# Fitting a nanobody to a DUF6881 domain

The nanobody covers a mixed surface on a DUF6881 domain-containing protein from Pseudomonadota, where hydrophobic side chains lie beside exposed loops and acidic residues.

Target sequence: MIAIDVAWKHAFDTEPVRLVSVLDRDRYEVRKLEFFRDGRVGFADETRSSQGTALGTVPVPSLVEINEDPEFDAQETTLEMFDTLWSCHVAPIDNLDQA

Starting nanobody: QVQLVESGGGLVQPGGSLRLSCAASGFSISSDEFKLMGWFRQAPGQGLEAVAAIFTRSGDTYYADSVKGRFTISRDNSKNTLYLQMNSLRAEDTAVYYCAAHRSILGTDPGSFDYWGQGTLVTVSS

This is the structural model for those sequences.
């Protein structure tokens, strides 16, 4: 699995400005975070999602292909960095379980 | 006003072929406005499945494993039309097929696609 971090430059109010994703071997999203202009963060994994965010159904193209479009700025990141961002924005399923 | 209108569905025998068309209006399919166009399908009692897609800038294509080698996505920019050529059809290809357009190269869940056609029914039956 790999993680990618993509900035998307646009003027829409309803689209994310940053998408951070974990991709499987076939480049399908298995977890993702979407960061919006107003500071809202959407999330999705295979079991749950926030409203308005869900895992993609088409493989994510290569970083080279993404970066050919000047609206996007994509880089590879680490799974450790992704897990840190995830824990900052997504409550654990057992959040109230002090065990 | 952006519109997508599918046509070409119908009843076909297993092993047969159909060509679906998606006529676009209100935007040019060759423009940089929509980064991804594609075909989704929904069989009875199933969720939406991405079937094929084309990244409008690069021309790169995607196909679901279930349709690789049998289906071909293409476009004709002069007719502002997206196509899905479906060959060697099987009973499991029976579904309503939808054309959709997306502003982003990412976020490809069905709920994030900006415009959808009305759908065209394909039935593959003996």
């Amino acid at each position: 699995m790999i993680a990618i971090d993509v900035a998307w430059k646009h003027a829409f109010d309803t689209e994310p400005v940053r998408l951070v994703s974990v991709l499987d071997r076939d480049r399908y999203e298995v977890r993702k975070l979407e960061f919006f202009r107003d500071g809202r963060v959407g999330f999705a994994d295979e079991t749950r999602s926030s409203q308005g965010t869900a895992l993609g159904t088409v493989p994510v193209p290569s970083l080279v292909e993404i970066n050919e479009d000047p609206e996007f700025d994509a880089q590879e990141t680490t799974l450790e960095m992704f897990d840190t961002l995830w824990s900052c924005h997504v409550a654990p399923i057992d959040n109230l379980d002090q065990a | 006003q952006v519109q997508l209108v599918e046509s070409g569905g119908g009843l076909v025998q297993p092993g047969g072929s159909l060509r679906l068309s998606c006529a676009a209006s209100g935007f040019s399919i060759s423009s940089d406005e929509f980064k991804l166009m594609g075909w989704f399908r929904q069989a009875p009692g199933q969720g939406l499945e991405a079937v094929a897609a084309i990244f409008t800038r690069s021309g790169d294509t995607y196909y679901a494993d279930s349709v690789k080698g049998r289906f071909t996505i293409s476009r004709d920019n002069s007719k502002n039309t997206l196509y899905l050529q479906m060959n060697s059809l099987r009973a499991e290809d029976t579904a309503v097929y939808y054309c959709a357009a997306h502003r982003s190269i990412l976020g490809t869940d069905p709920g994030s696609f900006d415009y959808w056609g009305q759908g065209t029914l394909v039935t593959v039956s003996s």

Nothing is measured in a lab here: structures and outcomes alike are computed predictions. Numbering is sequential along each chain, not by an antibody scheme. Each mutant is built on and compared with the current lead, initially the starting nanobody.

## 1. S104H and I105L

In CDR3, S104 rests on target W8, and I105 on target P61, I66 and F72. What do S104H and I105L do?

Result: Predicted binding is far weaker. No reliable binding arrangement emerges, so contacts cannot explain why.

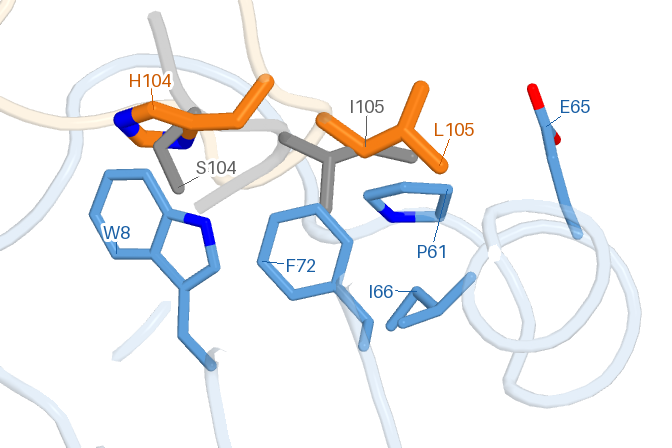
I105L and S104H near target W8, P61 and F72, with old side chains gray, new ones orange and target residues blue. Only one of the repeated predictions is pictured each time, with dashes for its possible hydrogen bonds; the description keeps to bonds found in a majority of the models.

## 2. D60E and L106V

CDR2's D60 sits near like-charged target E65, while CDR3's L106 touches target V6, L19 and V60. How do D60E and L106V fare?

Result: The pair is predicted to be very harmful. E60 keeps the repulsion, and V106 trades target V60 for I66 and F72. Binder T108 loses its hydrogen bonds to target T57, suggesting a poorly seated loop.

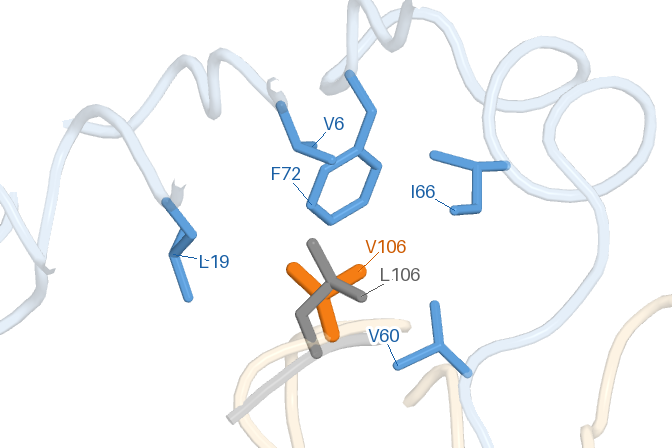
L106V among target V6, L19, V60, I66 and F72.

## 3. S104H and G107R

S104 touches target W8, and CDR3's G107 only grazes target L19, E29 and K32. What follows from S104H with G107R?

Result: Predicted binding is stronger, and this becomes the current lead. H104 stays on target W8. R107 forms salt bridges with target E15 and E34, lies against P16 and L19, and hydrogen-bonds to the G52 backbone. Reaching this acidic patch probably helps, though neither swap is tested alone.

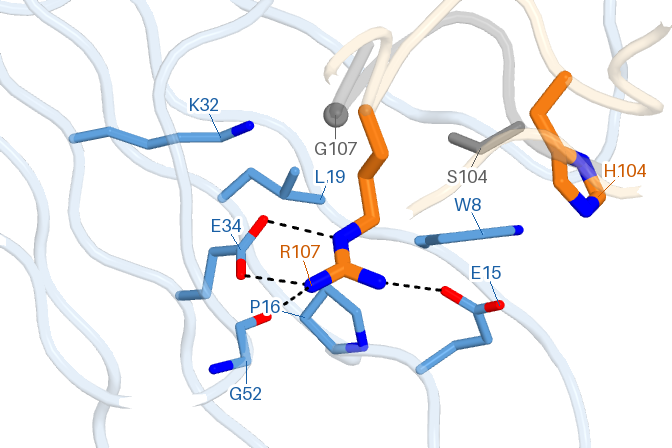
G107R and S104H with target W8, E15, E34 and G52.

## 4. R107G and T108S

R107 pairs with target E15 and E34, while neighboring T108 hydrogen-bonds to target T57 and touches V58. What about R107G with T108S?

Result: This mutant is predicted to bind far more weakly. The binder shifts, and both new residues scarcely meet the target, plausibly because the arginine anchor is gone.

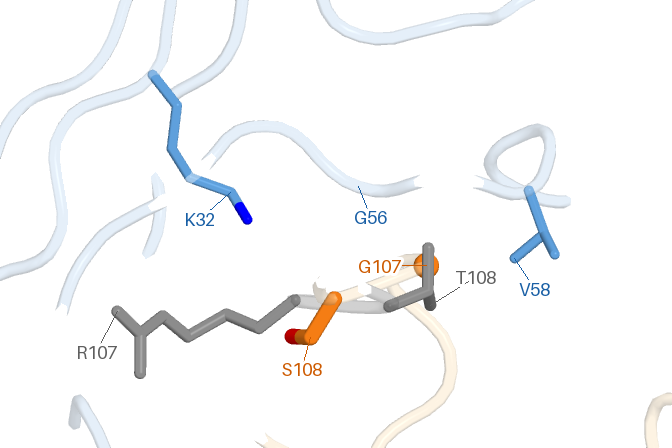
R107G and T108S near target K32, G56 and V58, with the old binder overlaid on the new pose.

## 5. D60K and T108S

D60 faces acidic target E65, and T108 holds target T57 and V58. How does D60K with T108S turn out?

Result: The pair is predicted to be helpful and is carried forward. K60 forms a salt bridge with target E65, while S108 keeps the bonds to target T57 and adds one to the V58 backbone. Turning repulsion into attraction is a likely reason, although serine may contribute.

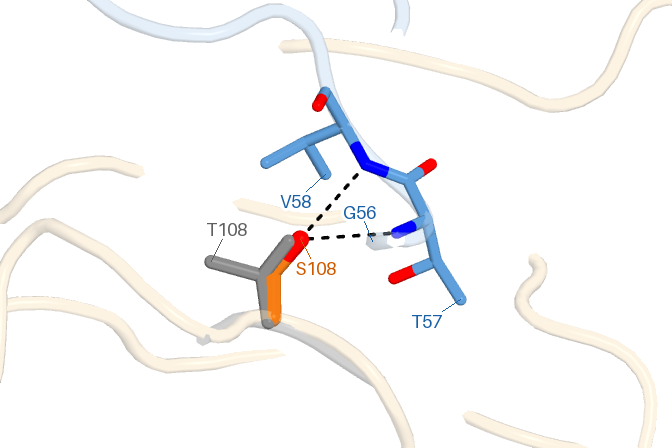
T108S beside target G56, T57 and V58.

## 6. I105R and R107T

I105 lies against target P61 and F72, and R107 reaches target E15 and E34. What happens with I105R and R107T?

Result: Predicted binding falls sharply. In a shifted pose, R105 takes over those glutamates but approaches positive target K32, while T107 meets target E29 and K32. Salt bridges made from this position apparently cannot replace the original fit.

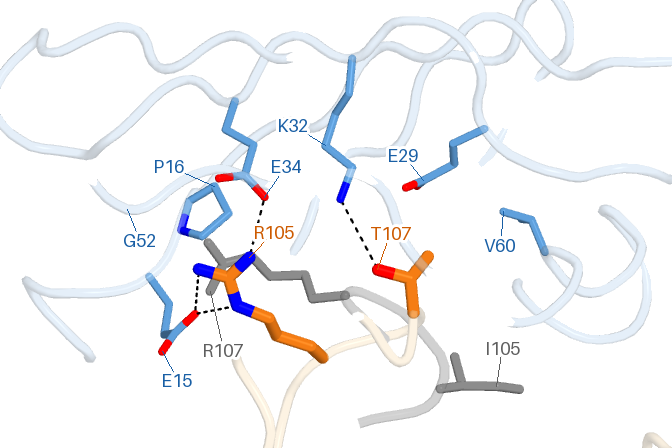
R107T and I105R with target E15, E29, K32 and E34.

## 7. L36V and L106R

CDR1's L36 brushes target V58, while L106 now nestles among target V6, I66 and F72. What do L36V and L106R bring?

Result: They are predicted to be very harmful, leaving no dependable pose. Placing a charge in a hydrophobic pocket is a plausible cause.

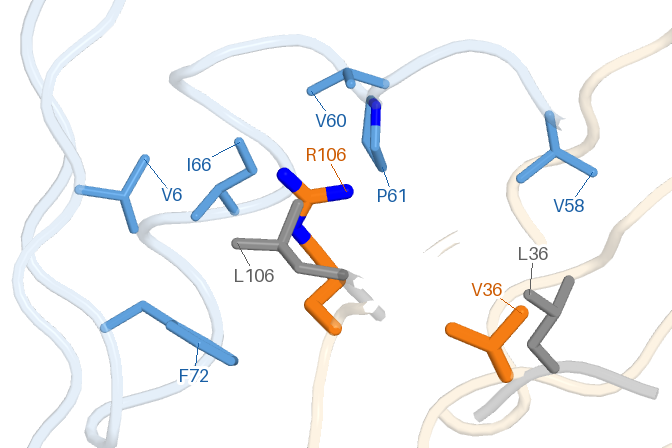
L106R and L36V near target V6, V58, I66 and F72.

## 8. L106N and S108T

L106 occupies that same pocket, and S108 hydrogen-bonds to target T57 and V58. How do L106N and S108T compare?

Result: Much weaker binding is predicted. The binder moves, N106 leaves the pocket, and T108 retains only part of the hydrogen bonding. Since threonine served in earlier leads, polar asparagine is the likelier problem.

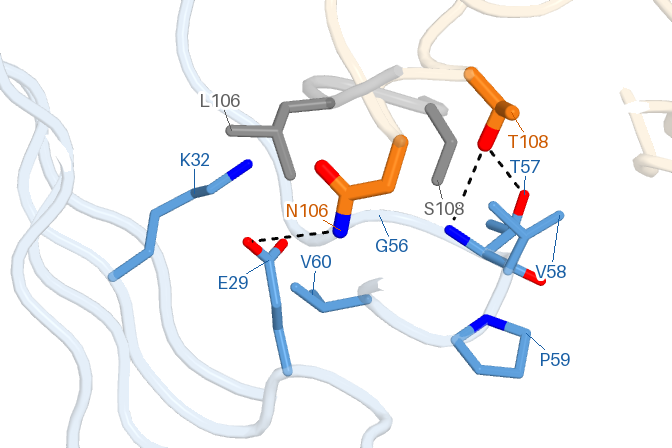
L106N and S108T with target E29, K32, T57 and V58.

## 9. R103K and R107P

CDR3's R103 has no lasting target contact, whereas R107 engages target E15 and E34. What comes of R103K with R107P?

Result: Predicted binding is far weaker, and the binder's placement is uncertain. Proline cannot form salt bridges and restricts the backbone, either of which could be responsible.

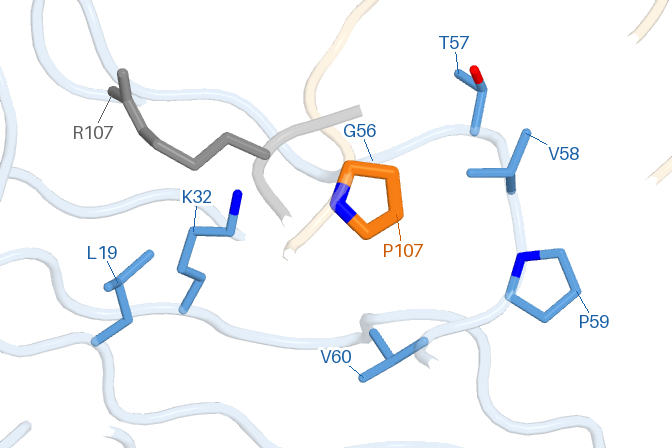
R107P near target L19, K32 and V58.

## 10. H104S and R107K

H104 touches target W8, and R107 contacts target E15, P16, L19, E34 and G52. What is the effect of H104S with R107K?

Result: The swaps are predicted to be harmful. S104 still touches target W8, and K107 keeps target P16, L19 and E34 but loses E15 and G52. Lysine's compact amine probably cannot span what arginine's broad tip does.

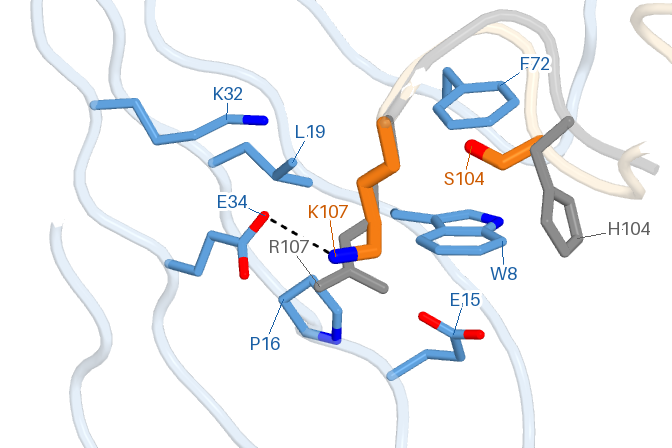
R107K and H104S with target W8, E15 and E34.

## 11. K35R and D109S

CDR1's K35 only skims target D69, and CDR3's D109 rests on target A54. Where do K35R and D109S lead?

Result: Predicted binding weakens. R35 gains a salt bridge with target D69 and S109 stays on target A54, while binder Y62 leaves target V58. These contacts offer no clear explanation.

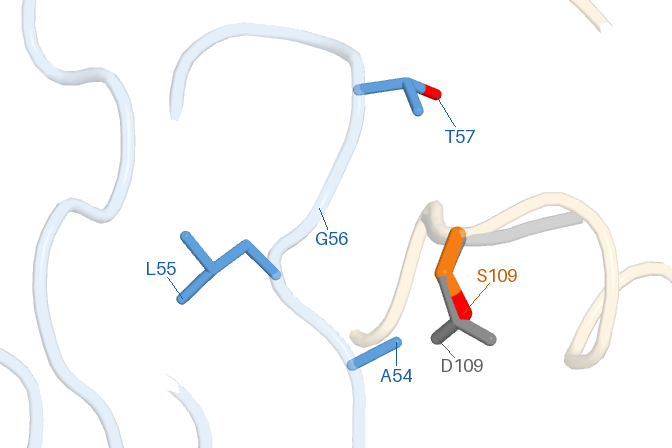
D109S beside target A54, L55, G56 and T57.

## 12. L36M and S108A

L36 lightly touches target V58, while S108 bonds to the target backbone at T57 and V58. What if L36M joins S108A?

Result: The combination is predicted to be harmful. Both new residues lean on target V58, and A108 keeps its main-chain bonds. The added packing seemingly fails to repay the loss of serine's hydroxyl bonds.

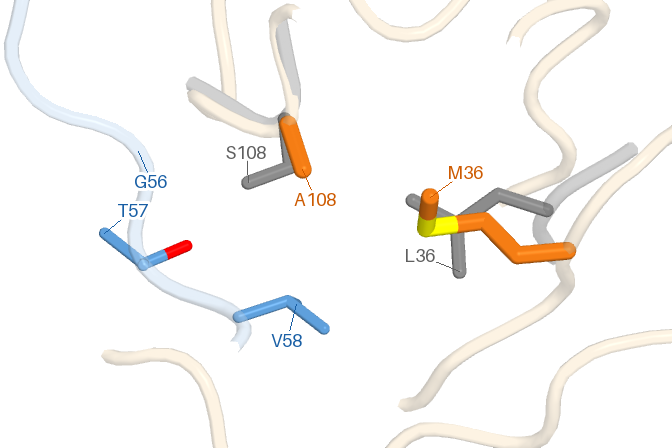
S108A and L36M with target G56, T57 and V58.

## 13. L36Y and Y62R

L36 is at the edge of target V58, and CDR2's Y62 covers target V58 and P59. How does the binder take L36Y and Y62R?

Result: Predicted binding drops steeply, with no trustworthy pose. Crowding at position 36 or lost aromatic packing at 62 might be the cause.

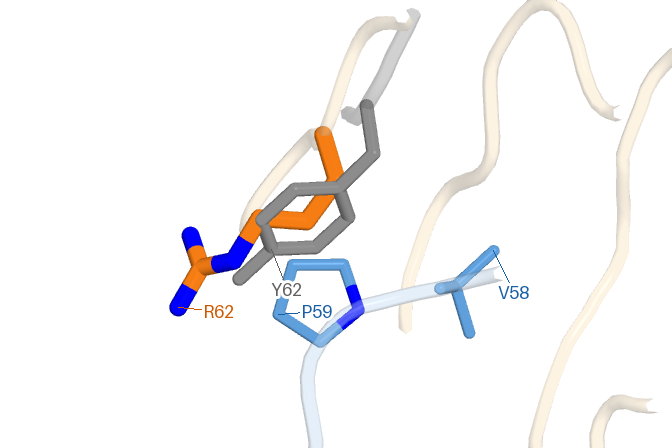
Y62R near target V58 and P59.

## 14. F55Y and R103K

CDR2's F55 sits on target V58 and P61, while R103 lacks a steady partner. What do F55Y and R103K change?

Result: Stronger binding is predicted, making this the current lead. Y55 keeps the ring's contacts and adds a hydrogen bond to the target P59 backbone, and binder L36 settles onto target V58. K103 stays unengaged, so tyrosine is the likelier contributor, though it is not tested alone.

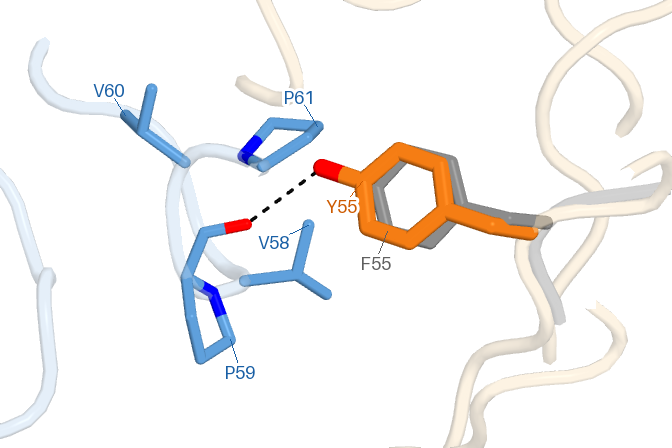
F55Y with target V58, P59 and P61.

## 15. K35N and K60M

K35 hardly reaches target D69, and K60 pairs with target E65. How do K35N and K60M perform?

Result: They are predicted to be very harmful. N35 has no stable partner, M60 merely grazes target E65, and binder R57 loses its salt bridge to target E68. Poorer charge pairing along this acidic helix probably matters.

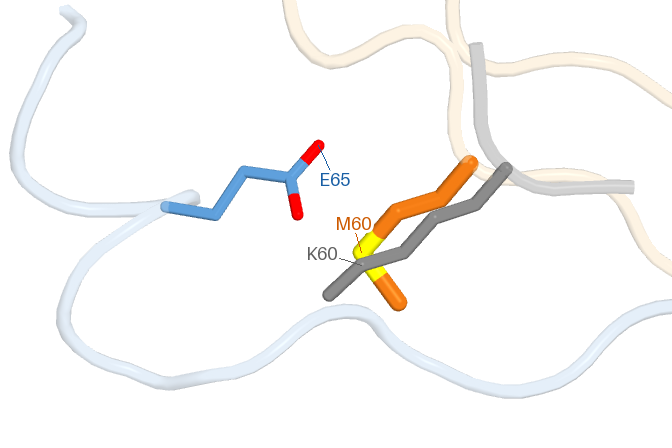
K60M beside target E65.

## 16. R57G and D109E

CDR2's R57 forms salt bridges with target E68 and D69, and D109 touches target A54. What about R57G with D109E?

Result: Predicted binding is much weaker. G57 loses those bridges, while E109 pairs with target K32 but nears like-charged E34. A main-chain bond from binder S108 to target T57 also disappears. The losses likely outweigh the new pairing.

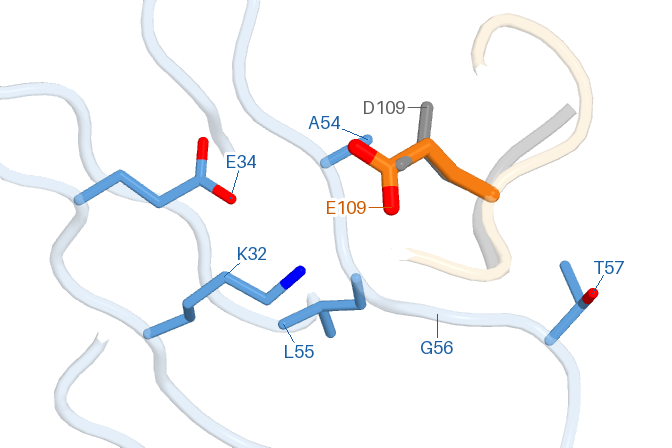
D109E with target K32, E34 and A54.

## 17. Y55V and S108N

Y55 contacts target V58, P59 and P61, and S108 bonds to target T57 and V58. What happens under Y55V and S108N?

Result: A large loss of binding is predicted. N108 preserves much of the hydrogen bonding, but V55 touches target E65 instead of tyrosine's partners, suggesting that valine is too small to replace the ring.

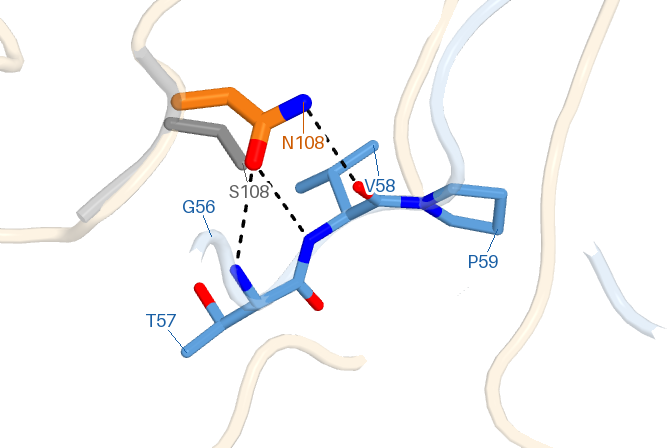
S108N beside target T57, V58 and P59.

## 18. H104L and D109Y

H104 lies on target W8, and D109 on target A54. How do H104L and D109Y fare?

Result: The pair is predicted to be very harmful. No convincing pose is found, leaving the cause unresolved.

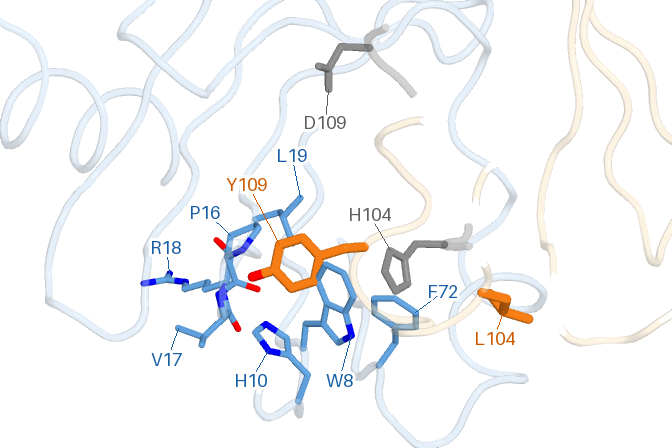
D109Y and H104L near target W8, P16 and L19, with the mutant overlaid on the earlier pose.

## What does this target want from a binder?

The best design overall is mutant 14, carrying F55Y, D60K, R103K, S104H, G107R and T108S. Its interface is confidently modelled, and its predicted binding is far stronger than the starting nanobody's.

Final sequence: QVQLVESGGGLVQPGGSLRLSCAASGFSISSDEFKLMGWFRQAPGQGLEAVAAIYTRSGKTYYADSVKGRFTISRDNSKNTLYLQMNSLRAEDTAVYYCAAHKHILRSDPGSFDYWGQGTLVTVSS

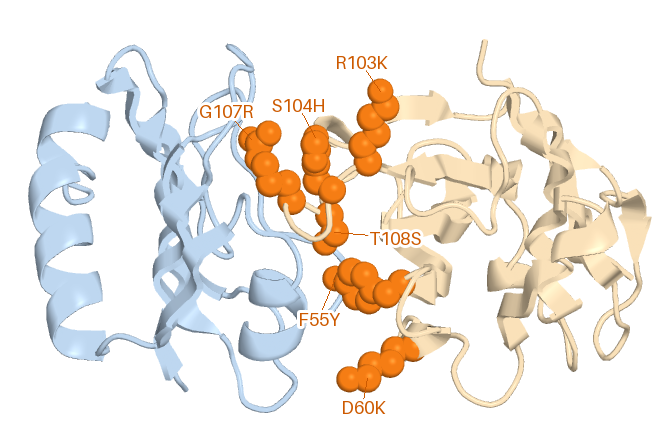
The final complex, with the target pale blue, the binder pale orange and side chains that differ from the start as orange spheres.

In CDR3, the predictions favor hydrophobic I105 and L106 against target V6, P61, I66 and F72, with H104 on target W8. They also favor arginine at 107 to span target E15 and E34, and a small hydroxyl side chain at 108 to bond with the target backbone at T57 and V58.

In CDR2, they favor positive R57 and K60 facing target E65, E68 and D69, and tyrosines at 55 and 62 along the target's V58 to P61 loop.

Because the swaps come in pairs, lessons about single positions remain inferences. With that caution, the predictions argue against polar or charged residues at binder positions 105 and 106, replacing R107, removing the positive charge at 57 or 60, and giving up the rings at 55 or 62.